Substitutions in a nanobody designed against methionine sulfoxide reductase B4

The target was the eukaryotic peptide methionine sulfoxide reductase B4: MADLVTVVKKTEEEWRAVLSPEQFRILRQKGTETPGTEEYDKFFEEGIFSCIGCKTPLYKSTTKFDAGCGWPAFFEGLPGAINRAPDPDGRRTEITCAVCDGHLGHVHKGEGYSTPTDERLCVNSVSINFNPAKPSSIT

The starting binder was a nanobody: QVQLQESGGGLVQPGGSLRLSCAASGSIDDNVDAGWYRQAPGKQREPVAISFIGGATKYAEPVKGRFTISRDNAQNKVYLQMNSLKPEDTAVYYCWLLDITEAEESWGQGTQVTVSS

In silico complex, binder last:
């Protein structure tokens, strides 16, 4: 997807007013959670993960997998929802919410997992929120 | 499950314009991403334009500046204005919705757009 003018624009003070200190540190200041302490690492319920800052849907639960790395991992984001940019040191590739530029984590390639893509989008749990799927209502 | 029905496709000359419309059977509100995808023969379905929750929009690079997505939540409609059409825009165009509160994705049946002399 082509670049966008981000509609969700807030100043740092506006972001601090709507995010907890930990959410702000990770989403806006590119922080990283400690491995194995994240709410969604071993979480495999059906639903949609959205950006904690702007609510944009980012990942379907069906793309989540257990990478054994201590952070929630996805092999694919929803189309257009994830931007990628090399870190300044060139070693890793940052992933951000395409709508608000919130820091989500990093994407890794070439690791050989038994998943449909060659990518692992490694995501901080505090950067995302879970919306559970409702059961089919057809009876 | 929301049902989607596209209209407005057809045959048009290069440089022409079309406006696609998508009617949704259920409510479109502030908890819904809406979009248009397209699939040309022998190619994978690809996103063309997305209207995100909150009103941000994103366009595929080949259509940026030529296509405009819009939505009318009160009328449960999503639109794609396509200007300066090129032969490479020929495809079946699909309306798409994602309801975050239900975690539910919906697709239309598709409408053919053909750009040819």
């Amino acid at each position: 997807m082509a670049d966008l003018v981000t509609v969700v624009k807030k100043t740092e003070e506006e972001w601090r007013a709507v995010l907890s200190p930990e959410q702000f540190r990770i989403l806006r200041q590119k922080g990283t959670e400690t491995p194995g302490t994240e709410e969604y690492d071993k979480f495999f319920e059906e639903g949609i993960f959205s950006c904690i800052g702007c609510k944009t849907p980012l990942y379907k639960s069906t793309t989540k997998f257990d990478a054994g790395c201590g952070w929630p991992a996805f092999f694919e984001g929803l189309p257009g929802a994830i931007n990628r940019a090399p870190d300044p040191d060139g070693r890793r590739t940052e992933i951000t919410c395409a709508v608000c530029d919130g820091h989500l984590g990093h994407v890794h390639k070439g690791e050989g997992y038994s998943t449909p893509t060659d990518e692992r989008l490694c995501v901080n749990s505090v950067s995302i929120n879970f919306n559970p799927a409702k059961p089919s209502s057809i009876t | 499950q929301v049902q989607l029905q596209e209209s407005g496709g057809g045959l048009v000359q290069p440089g022409g314009s079309l406006r696609l419309s998508c009617a949704a059977s259920g409510s479109i509100d502030d908890n819904v991403d809406a979009g248009w995808y397209r699939q040309a023969p022998g190619k994978q379905r690809e996103p063309v334009a997305i209207s995100f929750i909150g009103g941000a929009t994103k366009y595929a690079e080949p259509v940026k500046g030529r296509f405009t997505i819009s939505r009318d939540n009160a009328q449960n409609k999503v639109y794609l204005q396509m200007n300066s059409l090129k032969p490479e825009d020929t495809a079946v165009y699909y309306c798409w919705l994602l309801d975050i509160t239900e975690a539910e994705e919906s697709w239309g049946q598709g409408t053919q757009v053909t750009v040819s002399s």

The site combined target strand residues, including Ile48, Lys60 and Asn131, with loops carrying Thr56, Pro57, Leu78 to Ala81, Val99 and Lys134. The nanobody's CDR2 lay against the target's Gly80 and Val99, while CDR3 covered the target's Ile48 and reached both lysines. Numbering runs sequentially along each chain, without an antibody scheme.

All structures and binding changes came from computer prediction, not from laboratory measurement. Each candidate carried substitutions in the nanobody and was compared with its parent, the best design up to that point.

The first candidate was Thr57→Phe + Lys58→Ala + Ala103→Val. Thr57 had grazed the target's Leu4, Lys58 had hydrogen-bonded to its Asn83 and Gly80 backbone, and Ala103 had rested on its Gly47, Ile48 and Ala133. The predicted effect was strongly negative. No reliable binding pose emerged, perhaps because of lost hydrogen bonds or added bulk.

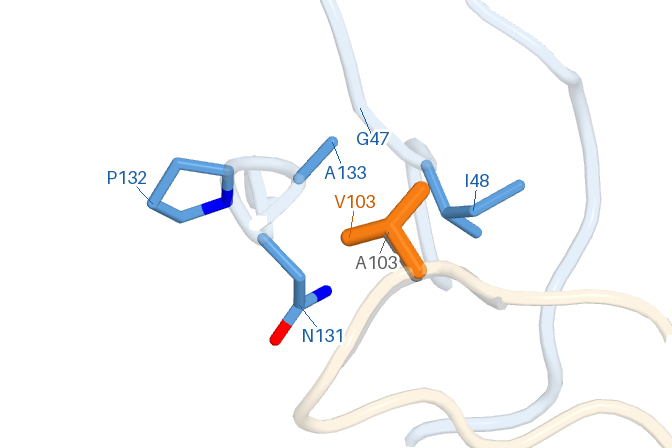
Ala103→Val is laid onto the parent's pose, with the old side chain gray, the new one orange, and target residues including Gly47, Ile48 and Ala133 blue. Only one of the repeated predictions is pictured each time, with dashes for its possible hydrogen bonds; the discussion ignores those that don't recur across predictions.

In Tyr59→Pro + Thr101→Glu + Glu102→Leu, the first two residues had made only glancing contacts, while Glu102 had leaned on the target's Lys134. This candidate scored above the parent and replaced it. Glu101 formed a salt bridge and a backbone hydrogen bond with that lysine, and Leu102 lay against it. Elsewhere, the binder's Ile50 and Trp96 met target Pro79, and its Thr57 paired backbones with target Val5. A better-placed negative charge may have helped, although no substitution was tested alone.

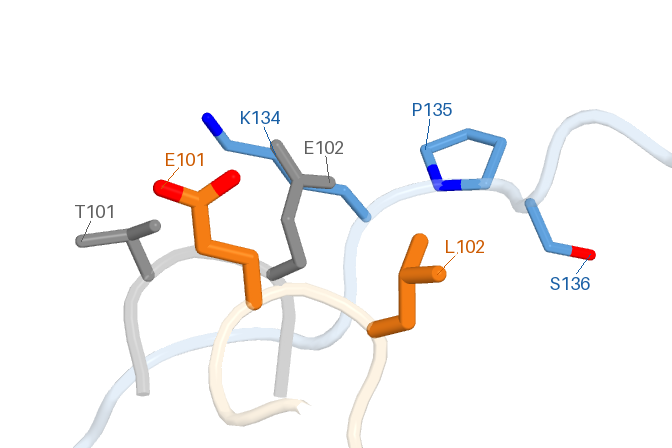
Glu102→Leu and Thr101→Glu are shown with target Lys134, Pro135 and Ser136.

Next came Ile50→Leu + Phe52→Ile + Leu102→Ser. Ile50 had touched target Pro79, Phe52 had spanned target Thr56, Gly80, Ala81 and Val99, and Leu102 had met target Lys134. The candidate scored far below the parent. It could not be placed confidently, possibly because three nonpolar contacts were disturbed together.

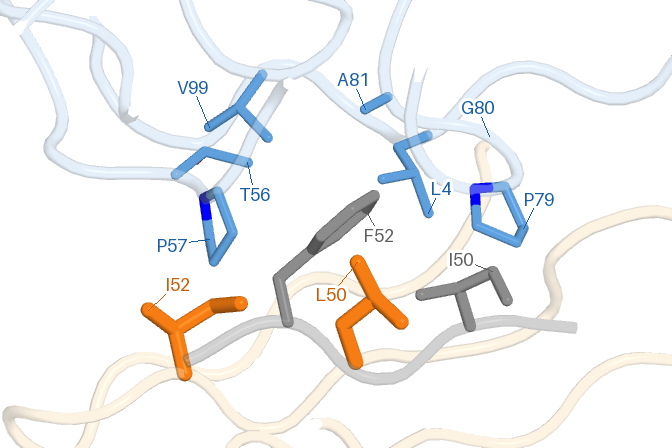
Phe52→Ile and Ile50→Leu appear with target Thr56, Pro79, Gly80 and Val99.

Phe52→Ile + Ile53→Asp + Thr57→Val changed the same aromatic residue, along with Ile53 on target Pro57 and Thr57 on the backbone of target Val5. The predicted effect was large and negative. The pose shifted, Ile52 reached only target Thr56, Asp53 found no stable partner, and contacts with target Val5 and Pro79 were lost. Isoleucine, which branches near the backbone, may have been the wrong shape for position 52.

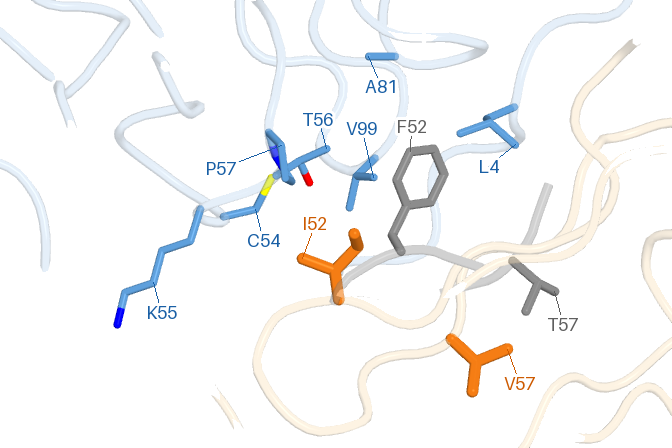
Phe52→Ile and Thr57→Val are drawn with target Leu4, Thr56, Pro57 and Val99.

Phe52→Ser + Ile53→Thr + Glu101→Pro altered the two CDR2 residues over target Thr56 and Pro57, plus the glutamate paired with target Lys134. It scored far below the parent, with no dependable pose. Serine offers little nonpolar surface, and proline has neither a charge nor a backbone NH, so either could have contributed.

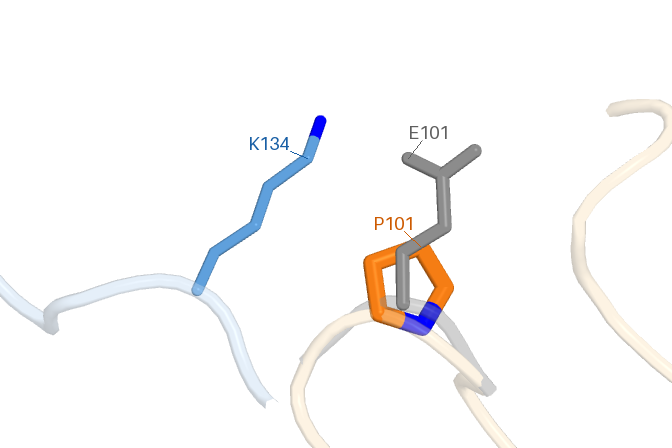
Glu101→Pro is shown with target Lys134.

For Gly55→Ser + Ala56→Leu + Pro59→Arg, the main existing contact was Ala56 against target Thr6 and Val99, while the other two had brushed the target's N-terminal segment. The predicted effect was sharply negative. The pose was uncertain, and one possible reason was a lack of room beside that segment.

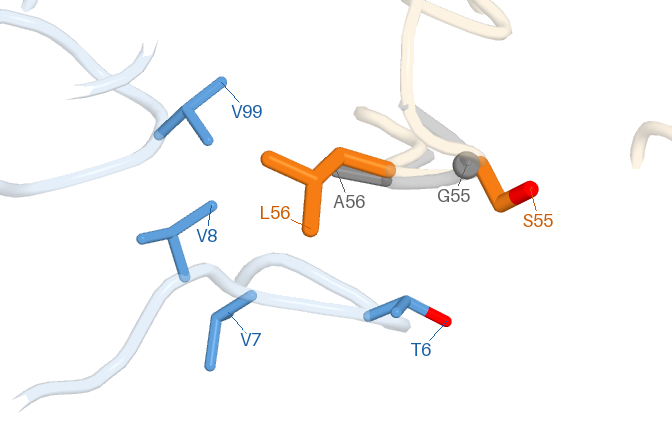
Ala56→Leu and Gly55→Ser are laid onto the parent's pose near target Thr6, Val7 and Val99.

Ala56→Pro + Leu98→Asp + Glu101→Thr replaced that alanine, the leucine lying on target Ile48 and Leu78, and the partner of target Lys134. The candidate fell far below the parent and had no convincing placement. Putting a carboxylate on a hydrophobic patch was probably costly, as was giving up a salt bridge.

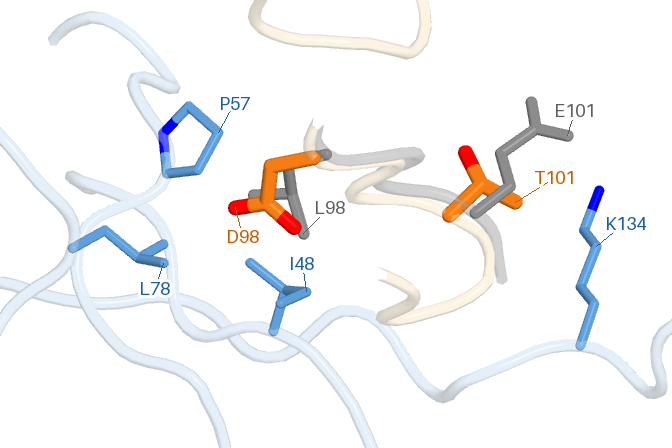
Glu101→Thr and Leu98→Asp are laid onto the parent's pose with target Ile48, Pro57, Leu78 and Lys134.

Ala56→Asn changed only the alanine against target Thr6 and Val99. Its predicted effect was strongly negative. Asn56 still touched the valine, but the binder lost hydrogen bonds to the backbones of target Val5 and Gly80, and its Lys64 lost a salt bridge to target Asp3. The larger, polar side chain apparently unsettled its neighbours.

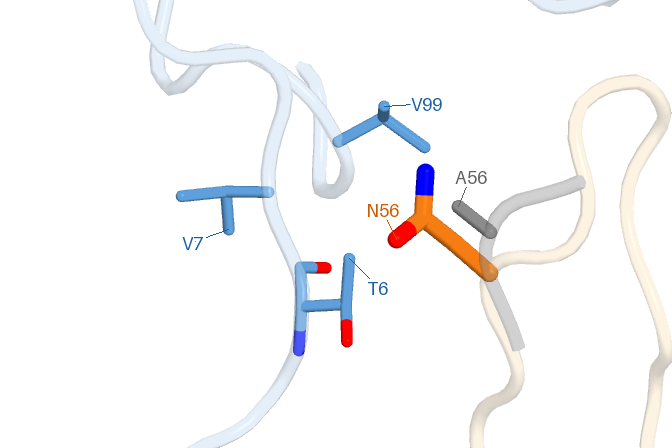
Ala56→Asn appears with target Thr6, Val7 and Val99.

In Asp33→Arg + Leu102→Ile + Glu104→Arg, the original residues had respectively touched target Pro57, touched target Lys134 and skimmed target Ser136. This candidate scored far below the parent. No trustworthy pose was available to explain why, although turning two acids into long cations changed both bulk and charge considerably.

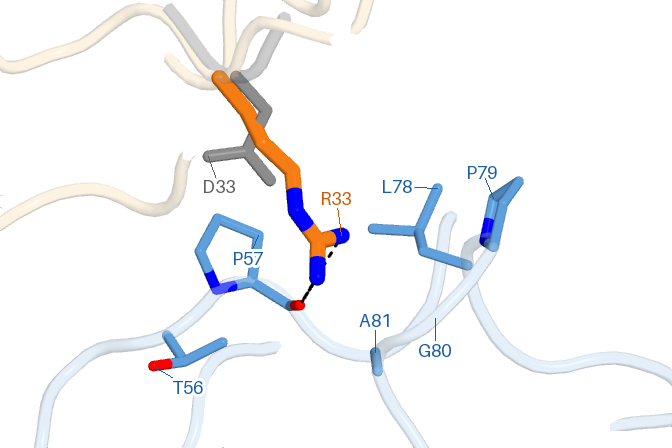
Asp33→Arg is drawn with target Thr56, Pro57, Leu78 and Pro79.

Thr57→Ile + Lys58→Ser + Glu104→Gly involved Thr57, bonded to target Val5, Lys58, bonded to target Gly80 and Asn83, and the lightly engaged Glu104. The predicted effect was heavily negative. Ser58 bonded to the backbone of target Val5 instead, and the pose shifted, taking binder Pro47 and Ile50 off target Pro79. The lysine's reach may have helped hold CDR2 in register.

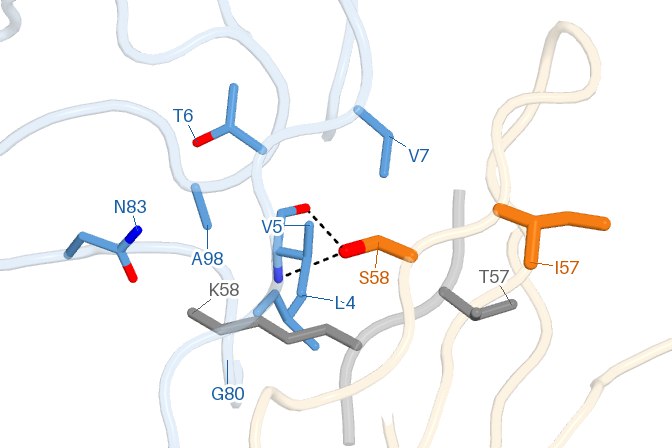
Lys58→Ser and Thr57→Ile are shown with target Leu4, Val5, Val7, Gly80 and Asn83.

Ile100→Gly removed a side chain that had rested on target Ile48 and Pro57. The candidate scored above the parent and was carried forward. Gly100 only skimmed the surface, while contacts elsewhere rearranged, with gains at target Met1 and Leu4 and some losses at target Pro79, Ala98 and Val99. The contacts alone did not explain the gain, though glycine may have relieved crowding or backbone strain.

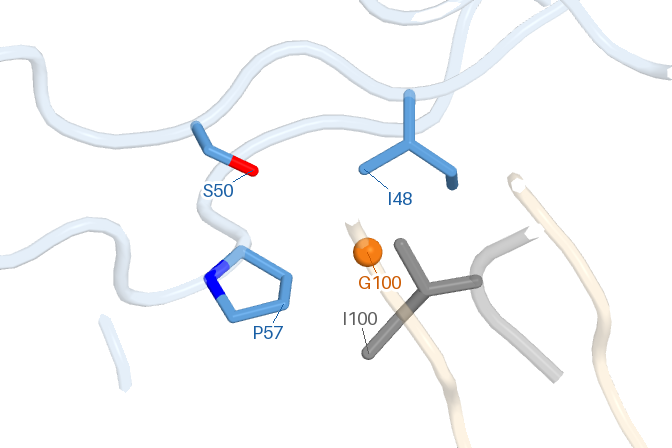
Ile100→Gly appears with target Ile48, Ser50 and Pro57.

Ile53→Asn replaced a residue that now lay on target Lys55 and Thr56. The predicted effect was about neutral, and the parent was kept. Asn53 hydrogen-bonded to the backbone of target Cys54, which suggested that a polar contact could stand in for nonpolar packing here.

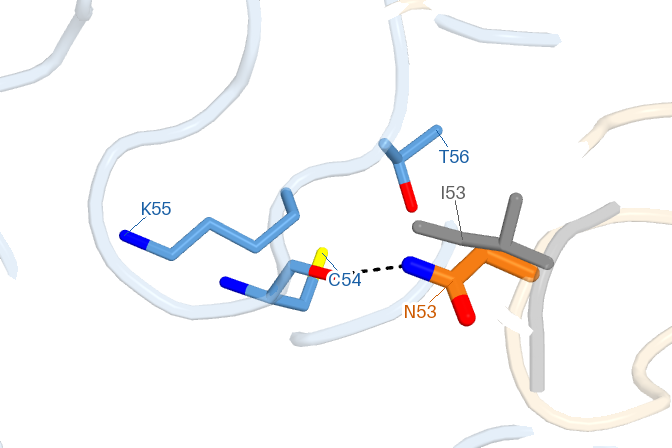
Ile53→Asn is drawn with target Cys54, Lys55 and Thr56.

Phe52→Leu + Ile53→Thr + Leu98→Ile changed that position again, together with Phe52, on target Leu4, Thr56, Gly80, Ala81 and Val99, and Leu98, on target Ile48, Pro57 and Leu78. The predicted effect was positive, and this candidate became the parent. Leu52 held target Gly80 and Val99, Thr53 hydrogen-bonded to target Thr56, and Ile98 added target Lys60 to the earlier contacts. Binder Ile50 and Trp96 also returned to target Pro79. Keeping two hydrophobic anchors while adding a hydrogen bond plausibly helped, but the credit could not be divided.

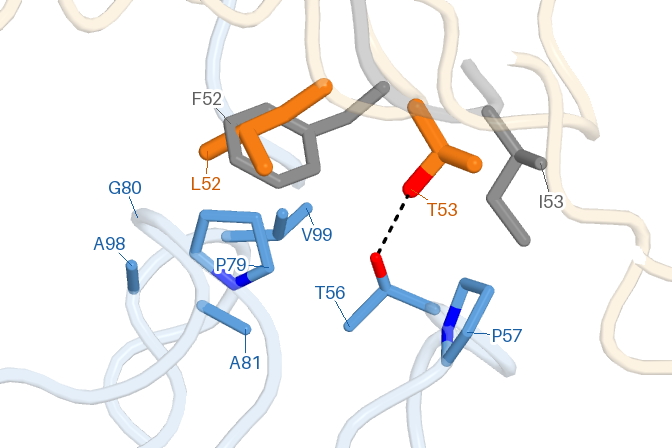
Phe52→Leu and Ile53→Thr are shown with target Thr56, Pro57, Gly80 and Val99.

Gly100→Val changed a residue whose backbone now hydrogen-bonded to target Asn131. It scored far below the parent. Val100 touched target Pro57 but lacked that bond, and binder Thr53 lost its packing against target Thr56. A side chain here seemed to keep the backbone from settling against the target.

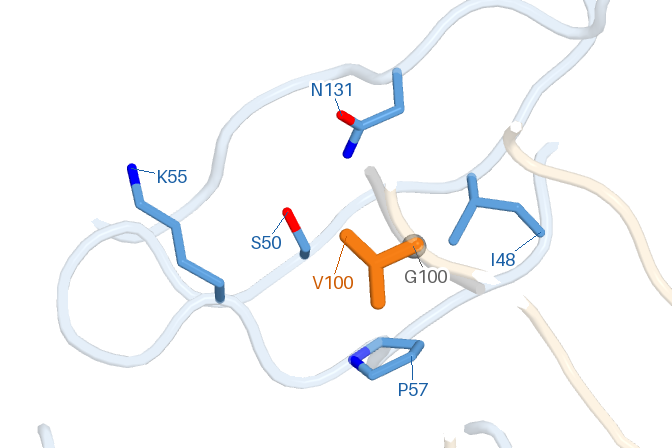
Gly100→Val appears with target Ile48, Pro57 and Asn131.

Thr53→Tyr + Asp99→Tyr + Gly100→Leu replaced the hydrogen-bonding partners of target Thr56 and Asn131, and an aspartate that had grazed target Ile48. A large negative effect was predicted. Leu100 made broad contact with target Ile48, Ser50, Lys55, Pro57 and Asn131, yet both hydrogen bonds were gone and the tyrosines hardly engaged. The extra packing apparently could not compensate.

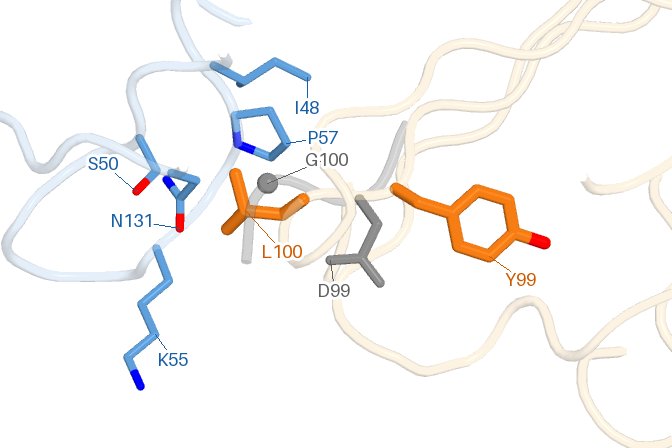
Gly100→Leu and Asp99→Tyr are drawn with target Ile48, Ser50, Lys55, Pro57 and Asn131.

Glu105→Thr replaced a residue that had formed a salt bridge with target Lys60 and a hydrogen bond with target Thr139. The candidate scored far below the parent and yielded no reliable pose. Threonine, short and neutral, presumably could not supply the reach or the charge.

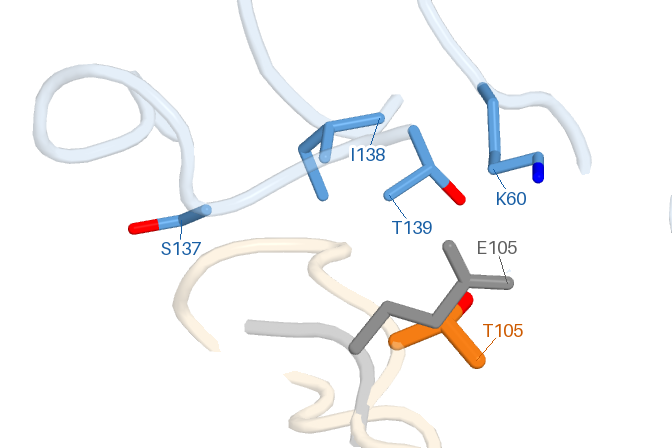
Glu105→Thr is laid onto the parent's pose near target Lys60 and Thr139.

In Ala56→Leu + Asp99→Leu + Leu102→His, the old residues had lightly touched target Val5, Ile48 and Pro132, respectively. The predicted effect was strongly negative, and the placement was uncertain. Such faint contacts did not explain the result, though it agreed with earlier candidates that enlarged binder Ala56.

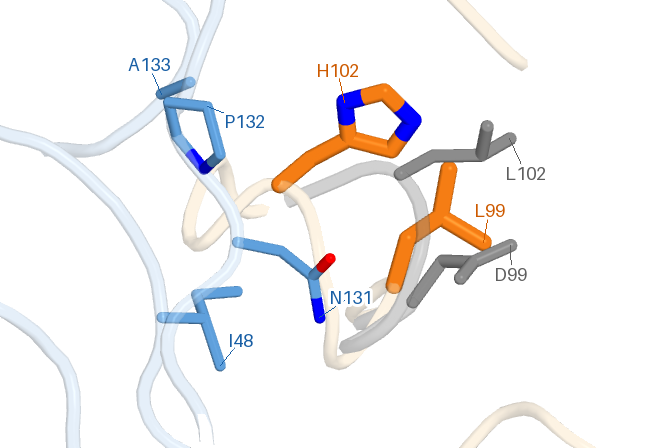
Leu102→His and Asp99→Leu are laid onto the parent's pose with target Ile48, Asn131, Pro132 and Ala133.

The best design overall carried Phe52→Leu + Ile53→Thr + Tyr59→Pro + Leu98→Ile + Ile100→Gly + Thr101→Glu + Glu102→Leu. It scored far above the starting nanobody, and its interface was predicted with confidence.

Its sequence was: QVQLQESGGGLVQPGGSLRLSCAASGSIDDNVDAGWYRQAPGKQREPVAISLTGGATKPAEPVKGRFTISRDNAQNKVYLQMNSLKPEDTAVYYCWLIDGELAEESWGQGTQVTVSS

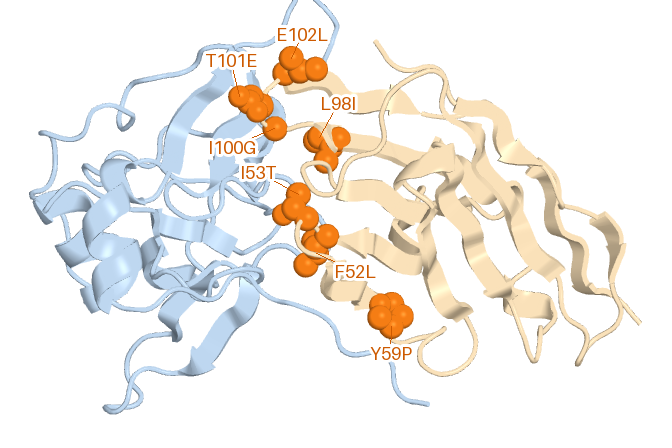
The whole final complex is shown with the target pale blue, the binder pale orange, and side chains that differ from the start as orange spheres.

Against this target, the predictions favored a hydrophobic centre with specific polar contacts around it. The binder's Tyr37, Pro47, Ile50 and Trp96 gathered around target Pro79, and isoleucine or leucine at binder position 98 covered target Ile48, Pro57 and Leu78. In CDR2, leucine or phenylalanine suited position 52, over target Gly80 and Val99, while position 53 accepted a small hydrogen-bonding residue. Alanine was preferred at 56 and lysine at 58. In CDR3, single substitutions gave the clearest support to glycine at 100, near target Asn131, and glutamate at 105, opposite target Lys60. Glu101 and Leu102 arrived in a favorable combination but were not among the main final contacts.

The predictions argued against enlarging binder positions 56 or 100 and against removing the acid at 105. Less certainly, because the evidence came from combined substitutions, they also disfavored isoleucine or serine at 52, a short side chain at 58, an acid at 98, and arginines at 33 and 104.